Biochemist: The site on this bacterial biofilm growth-associated repressor mixes acidic and basic side chains with polar groups and a little nonpolar surface, much of it on helices. How does a nanobody find a grip on such a polar patch, where water competes for every hydrogen bond?

The target sequence is: MSRNEMTASYLKALGHPVRLMIARELIHGQKCVGEVESTLNIRQANASQHLSILKINGIVDCIRKGNLKCYFLKEPKKIEQLLDILERYQ

The starting nanobody is: QVQLQESGGGLVQPGGSLRLSCAASGSIVDDYIMGWYRQDPGKGRELVALIRYSGRTDYAGSVKGRFTISRDNAKNTVYLEMSSLKPEDTAVYYCNARRPDEGGRLLDFWGQGTQVTVSS

Modelled complex:
Amino acid sequence: MSRNEMTASYLKALGHPVRLMIARELIHGQKCVGEVESTLNIRQANASQHLSILKINGIVDCIRKGNLKCYFLKEPKKIEQLLDILERYQ
Amino acid sequence: QVQLQESGGGLVQPGGSLRLSCAASGSIVDDYIMGWYRQDPGKGRELVALIRYSGRTDYAGSVKGRFTISRDNAKNTVYLEMSSLKPEDTAVYYCNARRPDEGGRLLDFWGQGTQVTVSS
Repeated sequence: MSRNEMTASYLKALGHPVRLMIARELIHGQKCVGEVESTLNIRQANASQHLSILKINGIVDCIRKGNLKCYFLKEPKKIEQLLDILERYQ
Repeated sequence: QVQLQESGGGLVQPGGSLRLSCAASGSIVDDYIMGWYRQDPGKGRELVALIRYSGRTDYAGSVKGRFTISRDNAKNTVYLEMSSLKPEDTAVYYCNARRPDEGGRLLDFWGQGTQVTVSS
């Protein structure tokens, strides 16, 4: 995969309002699917779908805590800085 | 592990100003979300101010407009500039450094605290 294709996939994964909200919620540390769902007031099935997209594209990873899946940003500092830059053009 | 040492507390008259400092060692402050918290005796710690990775800041409503958090990466130090101080600002002030580890587990580090007393 070319450098531009990888970058495009990364940006495409973040290019959704719900996934942007999830990414911001994870800046401060891991959250389990139920926490993401309740904090963002979205259904668990939708939260899981969005988290899977972020995971497939290398933005988040997950760990198991008991019977729960909990997600975290692989690069929380870089993600926050990226989002802050993008907000300056709004 | 980051270690945090607060300083700059003391006794001040209402309407006065103080600058609290939080010197960090063992890690750079830029890799953490840094914050100031305060605590009255017998109560939990309440957030006063945060400075995020990007440098953006957040404040408790009770201090907004009067307090300013800042970060000096060259000195590896975080500051809380406090102005228009009121008796209700009297508390022990704690510096906090927070980040996730490689597995996403939240790590919190605290200083020992510095007393701020606002009274005539």

Structural biologist: We can explore that through variants, though every structure and binding outcome here is computed, not measured. Numbering runs sequentially along each chain, without an antibody scheme.

In the starting model, the binder's CDR1 residues D30 and D31 form salt bridges with target K77. In CDR2, R52 pairs with target E80, R56 pairs with D84 and E87, and Y53 lies against I27, P76, K77 and E80. In CDR3, G103 and G104 hydrogen-bond to target Q30.

Biochemist: What does Y53H/L106V do to the starting design?

Structural biologist: It is disfavored by the calculation. Binder Y53 had covered the target patch around P76, while L106 in CDR3 only grazed H28. Both replacements are smaller and may cover less surface, but the variant cannot be placed reliably, so its contacts are unknown.

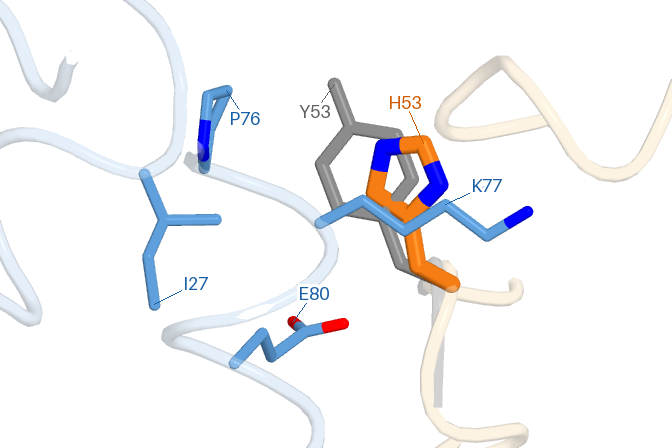
Y53H overlaid on the earlier pose near target I27, P76, K77 and E80, with the old side chain gray, the new one orange and target residues blue. Throughout, dashed lines are the polar contacts of just the one model drawn; only those that persist from model to model count as bonds in the text.

Biochemist: And G103V/G104W, in CDR3?

Structural biologist: Predicted binding is reduced. Both glycines had hydrogen-bonded to target Q30 through their main chain, and no dependable binding mode emerges without them. Bulky side chains could crowd the loop or restrict the backbone angles those bonds need.

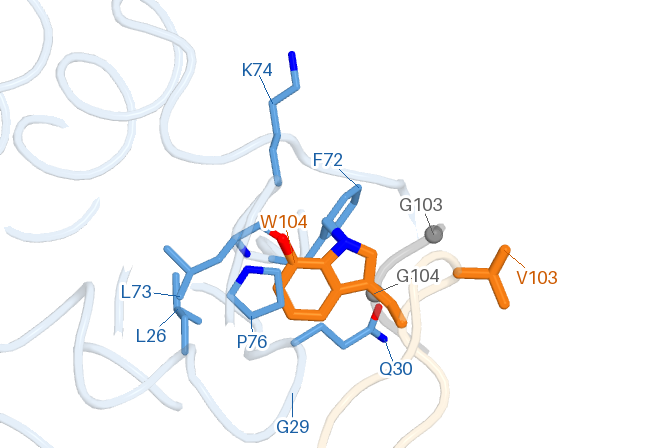
G103V and G104W with target G29, Q30, F72 and their neighbors.

Biochemist: What about their flanking residues, with E102W/R105T?

Structural biologist: The modelled interface deteriorates. Binder E102 only brushed target F72, and R105 only brushed Q30. Those faint contacts don't explain the loss, and the variant's placement is too uncertain to help. The starting design remains the best design so far.

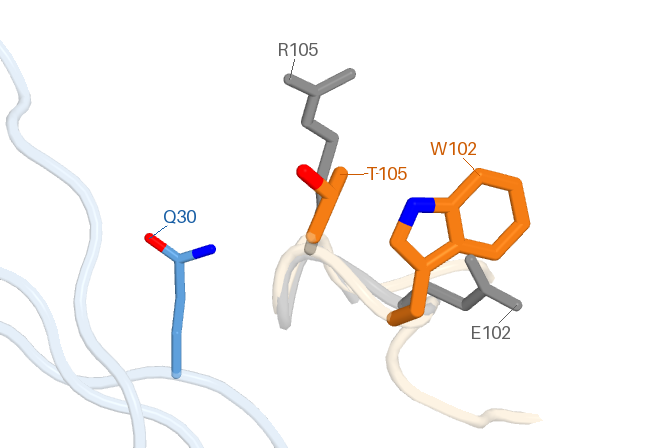
E102W and R105T near target Q30.

Biochemist: How does Y53W/G103R fare?

Structural biologist: It is expected to enhance affinity, and both edits carry forward. Binder W53 gives up tyrosine's contact with target I27 but keeps P76, K77 and E80, including the backbone hydrogen bond to E80. Its neighbor S54 shifts its packing from E80 to Q81. R103 preserves the main-chain bond to Q30, so that bond does not require glycine there.

The broad indole may suit proline and the aliphatic stems of lysine and glutamate, while arginine may complement the acids nearby. Neither edit can be credited alone.

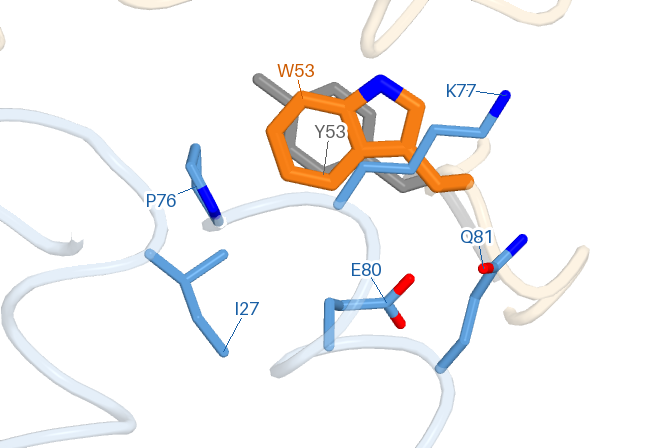
Y53W among target I27, P76, K77, E80 and Q81.

Biochemist: On that background, what happens with G104E/L106A?

Structural biologist: Predicted binding falls sharply, and the model finds no convincing arrangement. Binder G104 had been bonded backbone to backbone with target Q30, and L106 had settled against H28. Glutamate may disturb that close approach, while alanine probably lacks leucine's reach.

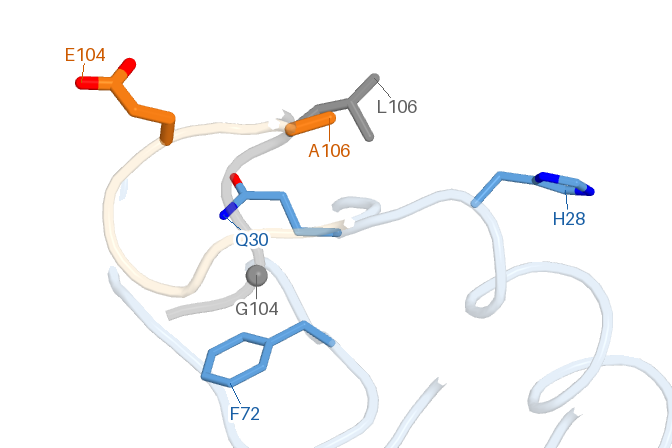
G104E and L106A superimposed on the earlier pose, near target H28, Q30 and F72.

Biochemist: And R56K/G104V?

Structural biologist: This is strongly disfavored, with no reliable placement. Binder R56 had formed salt bridges with target D84 and E87. Lysine keeps the charge but lacks the broad guanidinium group. Meanwhile, branched valine could constrain the backbone facing Q30, so we cannot blame the lysine specifically.

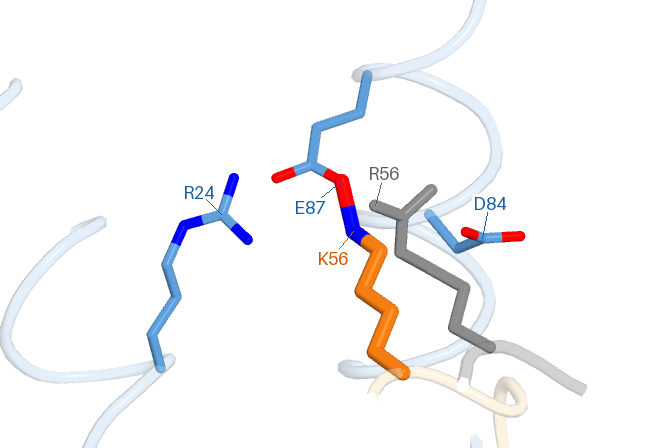
R56K with target R24, D84 and E87.

Biochemist: What does the calculation make of R52Y/R56T/G104S?

Structural biologist: The modelled interface deteriorates markedly, leaving the new contacts unresolved. Binder R52 had rested against target E80, and R56 had paired with D84 and E87. Removing both arginines takes positive charge away from an acidic helix face. Even serine might also hinder a bend that glycine allows beside Q30.

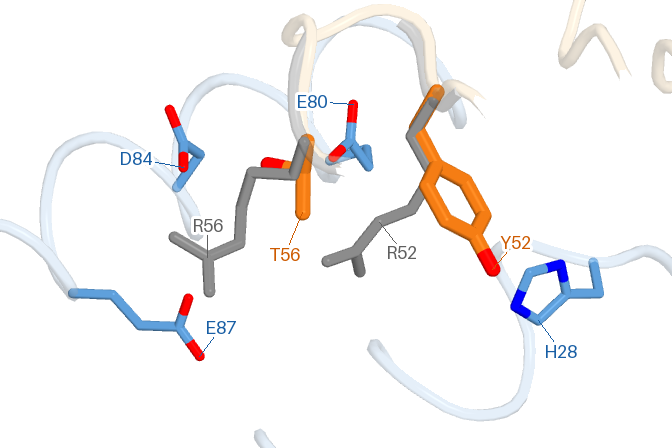
R52Y and R56T laid onto the earlier pose, with target H28, E80, D84 and E87.

Biochemist: How about R56F/G104Q?

Structural biologist: It is computed to be highly unfavorable. Phenylalanine cannot reproduce binder R56's salt bridges, and glutamine adds bulk where G104 met target Q30. Either could explain why the model fails to settle on a complex. Y53W/G103R is still the best design so far.

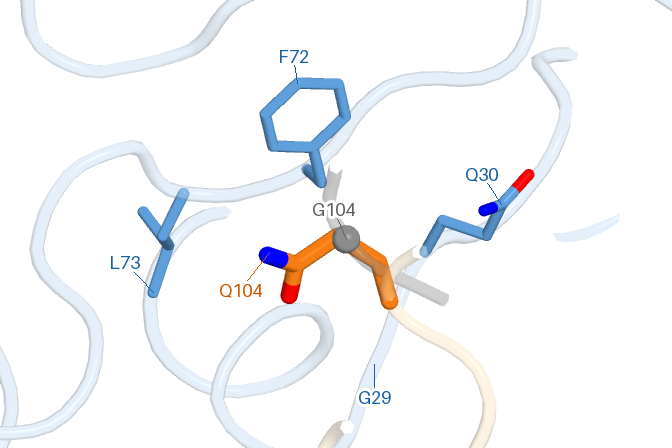
G104Q beside target G29, Q30, F72 and L73.

Biochemist: What comes of I28S/D30E/R52Y, spanning CDR1 and CDR2?

Structural biologist: Predicted binding is improved, making this the best design so far. Where binder R52 lay against target E80, Y52 also reaches I27 and H28 and hydrogen-bonds to H28. A ring with a hydroxyl seems well suited to that partly nonpolar, partly polar spot.

In CDR1, binder E30 only skims target K77, losing the salt bridge and backbone hydrogen bond of D30. Binder position 28 makes no lasting contact before or after. Tyrosine is therefore the plausible contributor, though it isn't isolated. Its earlier appearance alongside R56T/G104S shows how a combined result can mislead about one edit.

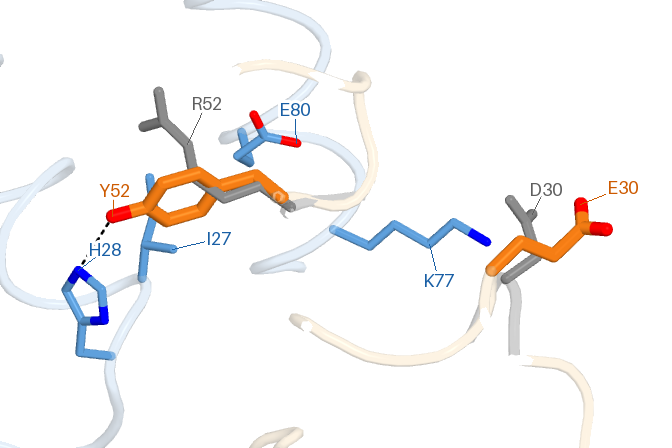
R52Y and D30E with target I27, H28, K77 and E80.

Biochemist: With those three edits kept, what does E30L/P100I do?

Structural biologist: It is expected to reduce affinity substantially, and its position on the target is uncertain. Binder E30 had little contact to lose, but P100 in CDR3 had nestled against target G29 and P76. Proline offers a compact nonpolar surface and restrains the backbone, so isoleucine might alter both fit and loop shape.

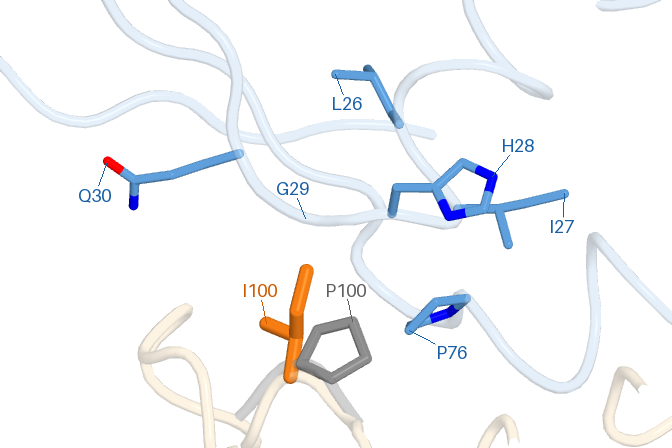
P100I overlaid on the earlier pose, near target H28, G29, P76 and neighboring residues.

Biochemist: And D31Q/Y52W/R103E?

Structural biologist: The calculation heavily disfavors it and gives no trustworthy geometry. Binder D31 was by now only glancing off target K77. Tryptophan at 52 enlarges the ring and removes the hydroxyl available to target H28. Glutamate reverses the charge of binder R103, which had bonded to Q30 and leaned on F72. Either of those latter changes could be costly.

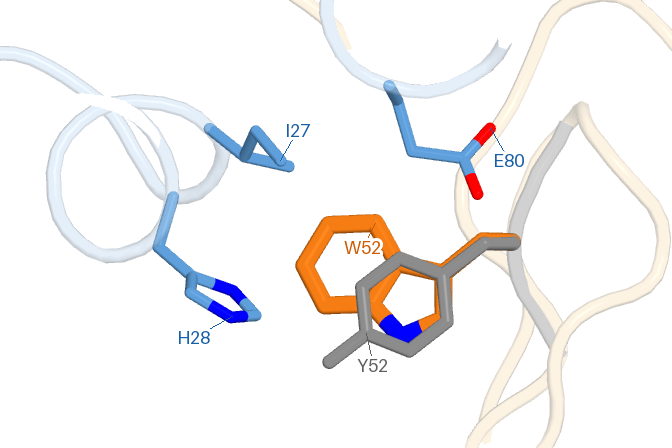
Y52W superimposed on the earlier pose, with target I27, H28 and E80.

Biochemist: What is predicted for R56L/R103D/G104D?

Structural biologist: Binding is predicted to be much weaker, with no clear docking mode. In the best design so far, binder R56 no longer has its salt bridges and sits near the like-charged target R24, so removing it might seem harmless. But the variant also puts adjacent aspartates in the loop bonded to target Q30. That could distort the loop, and the overall shift toward negative charge may suit the target's acids poorly.

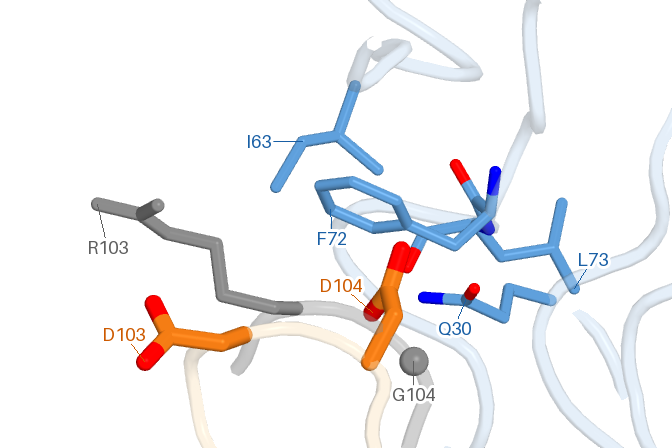
R103D and G104D laid onto the earlier pose, near target Q30, I63, F72 and L73.

Biochemist: Y52R/W53Y/L106R restores two starting residues and changes a third. How does it compare?

Structural biologist: It is computed to be unfavorable. Binder R52 keeps target E80 but loses I27 and H28, including the hydrogen bond, and comes close to positively charged R24. Y53 retains K77 and E80 but loses P76, and R106 retains H28 but loses G29.

Elsewhere, binder E30 gains a backbone hydrogen bond to K77, R56 meets D84, and S54 trades a hydrogen bond to E80 for one to D84. These apparently don't compensate, which suggests that aromatic coverage matters here.

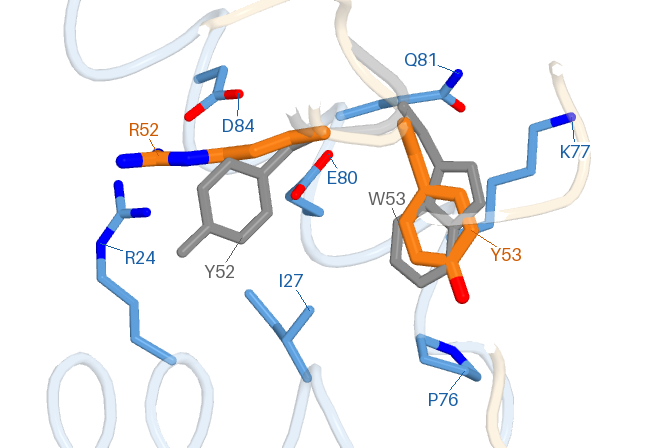
Y52R and W53Y with target R24, I27, P76, K77, E80, Q81 and D84.

Biochemist: What about R56L/R105H?

Structural biologist: Predicted binding drops steeply, and the complex is poorly defined. Binder R56 was near target R24, and R105 made only light contact with Q30 and I63, so the contacts don't account for this. The two arginines might contribute through longer-range electrostatics or the nanobody's own loop structure.

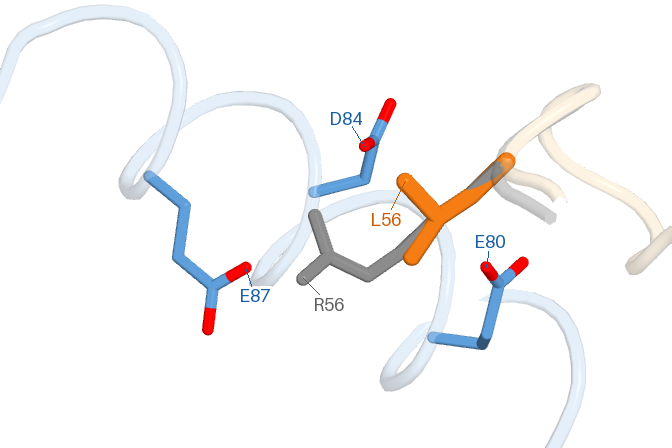
R56L near target E80, D84 and E87.

Biochemist: And Y52N/G104M/R105Y?

Structural biologist: The modelled interface is far poorer, with no secure orientation. Asparagine can hydrogen-bond, but probably cannot span target I27, H28 and E80 as binder Y52 did. Methionine replaces the glycine paired with target Q30, and tyrosine removes the charge of the peripheral R105. None of these edits is kept.

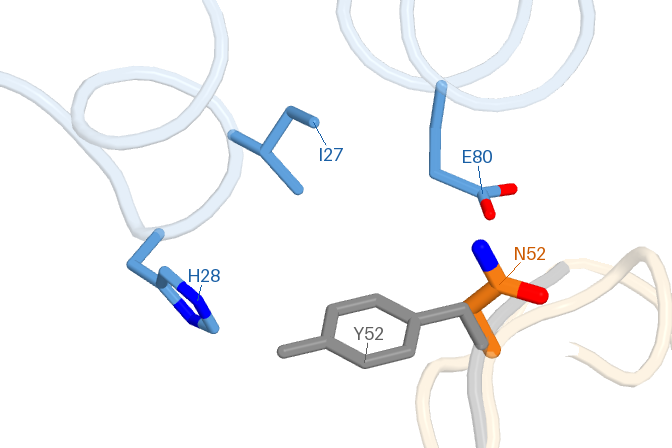
Y52N overlaid on the earlier pose, with target I27, H28 and E80.

Biochemist: How does R98Q/D108N, in CDR3, turn out?

Structural biologist: It is favored by the calculation, and both edits are kept. Binder R98 had no persistent target contact, whereas Q98 hydrogen-bonds to target H28. A neutral amide can donate or accept a hydrogen bond, which may suit histidine. Binder position 108 stays clear of the target, and L106 loses its contact with G29. The new bond is a reasonable explanation, though D108N could help indirectly.

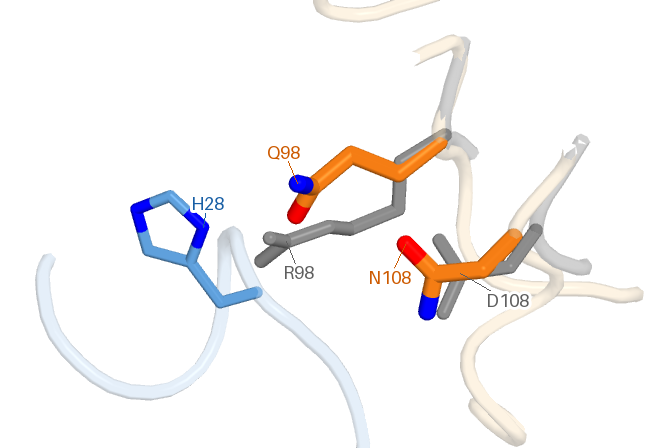
R98Q and D108N with target H28.

Biochemist: What does Y52W/P100Y/R103E do from there?

Structural biologist: It is expected to reduce affinity greatly. The edits replace binder Y52 at target I27, H28 and E80, P100 at G29 and P76, and R103 at Q30. Larger rings and a reversed charge could each be disruptive, but without a credible placement we cannot separate them.

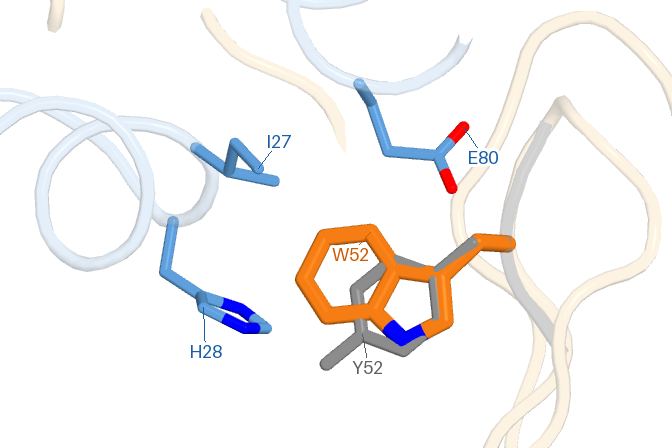
Y52W laid onto the earlier pose, near target I27, H28 and E80.

Biochemist: Which design comes out best overall?

Structural biologist: The one carrying I28S/D30E/R52Y/Y53W/R98Q/G103R/D108N. Its predicted binding is far better than the starting design's, although the modelled interface is only moderately certain.

Its sequence is: QVQLQESGGGLVQPGGSLRLSCAASGSSVEDYIMGWYRQDPGKGRELVALIYWSGRTDYAGSVKGRFTISRDNAKNTVYLEMSSLKPEDTAVYYCNAQRPDERGRLLNFWGQGTQVTVSS

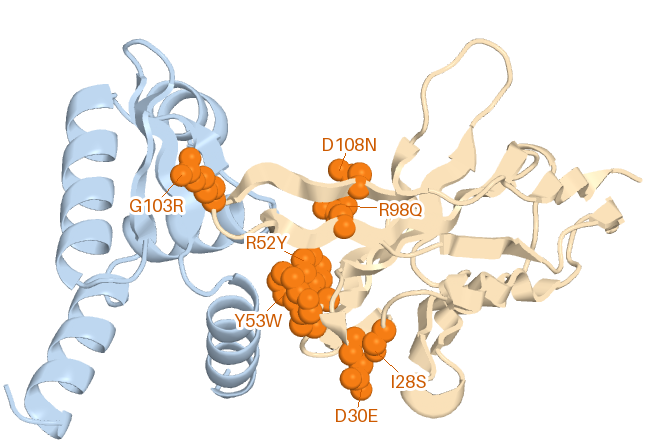
The final complex, with the target pale blue, the binder pale orange and side chains that differ from the start shown as orange spheres.

Biochemist: So what does this target want from a binder?

Structural biologist: The predictions favor aromatic coverage supported by hydrogen bonds. In CDR2, that means tyrosine at 52 across target I27, H28 and E80, tryptophan at 53 over P76, K77 and E80, and a small polar serine at 54 bonding to E80. In CDR3, they favor a neutral amide at 98 and leucine at 106 against target H28, and compact proline at 100 against G29 and P76. Arginine at 103 and glycine at 104 hold target Q30 through the main chain. The starting salt bridges to K77 appear dispensable.

The predictions argue against replacing binder G104 or P100, putting acids at 103, exchanging Y52 for tryptophan, asparagine or arginine, and shortening L106. They also favor keeping R56 and R105, despite their scant final contacts. Every variant combines several edits, so these preferences are inferences about individual positions, and real binding remains unknown.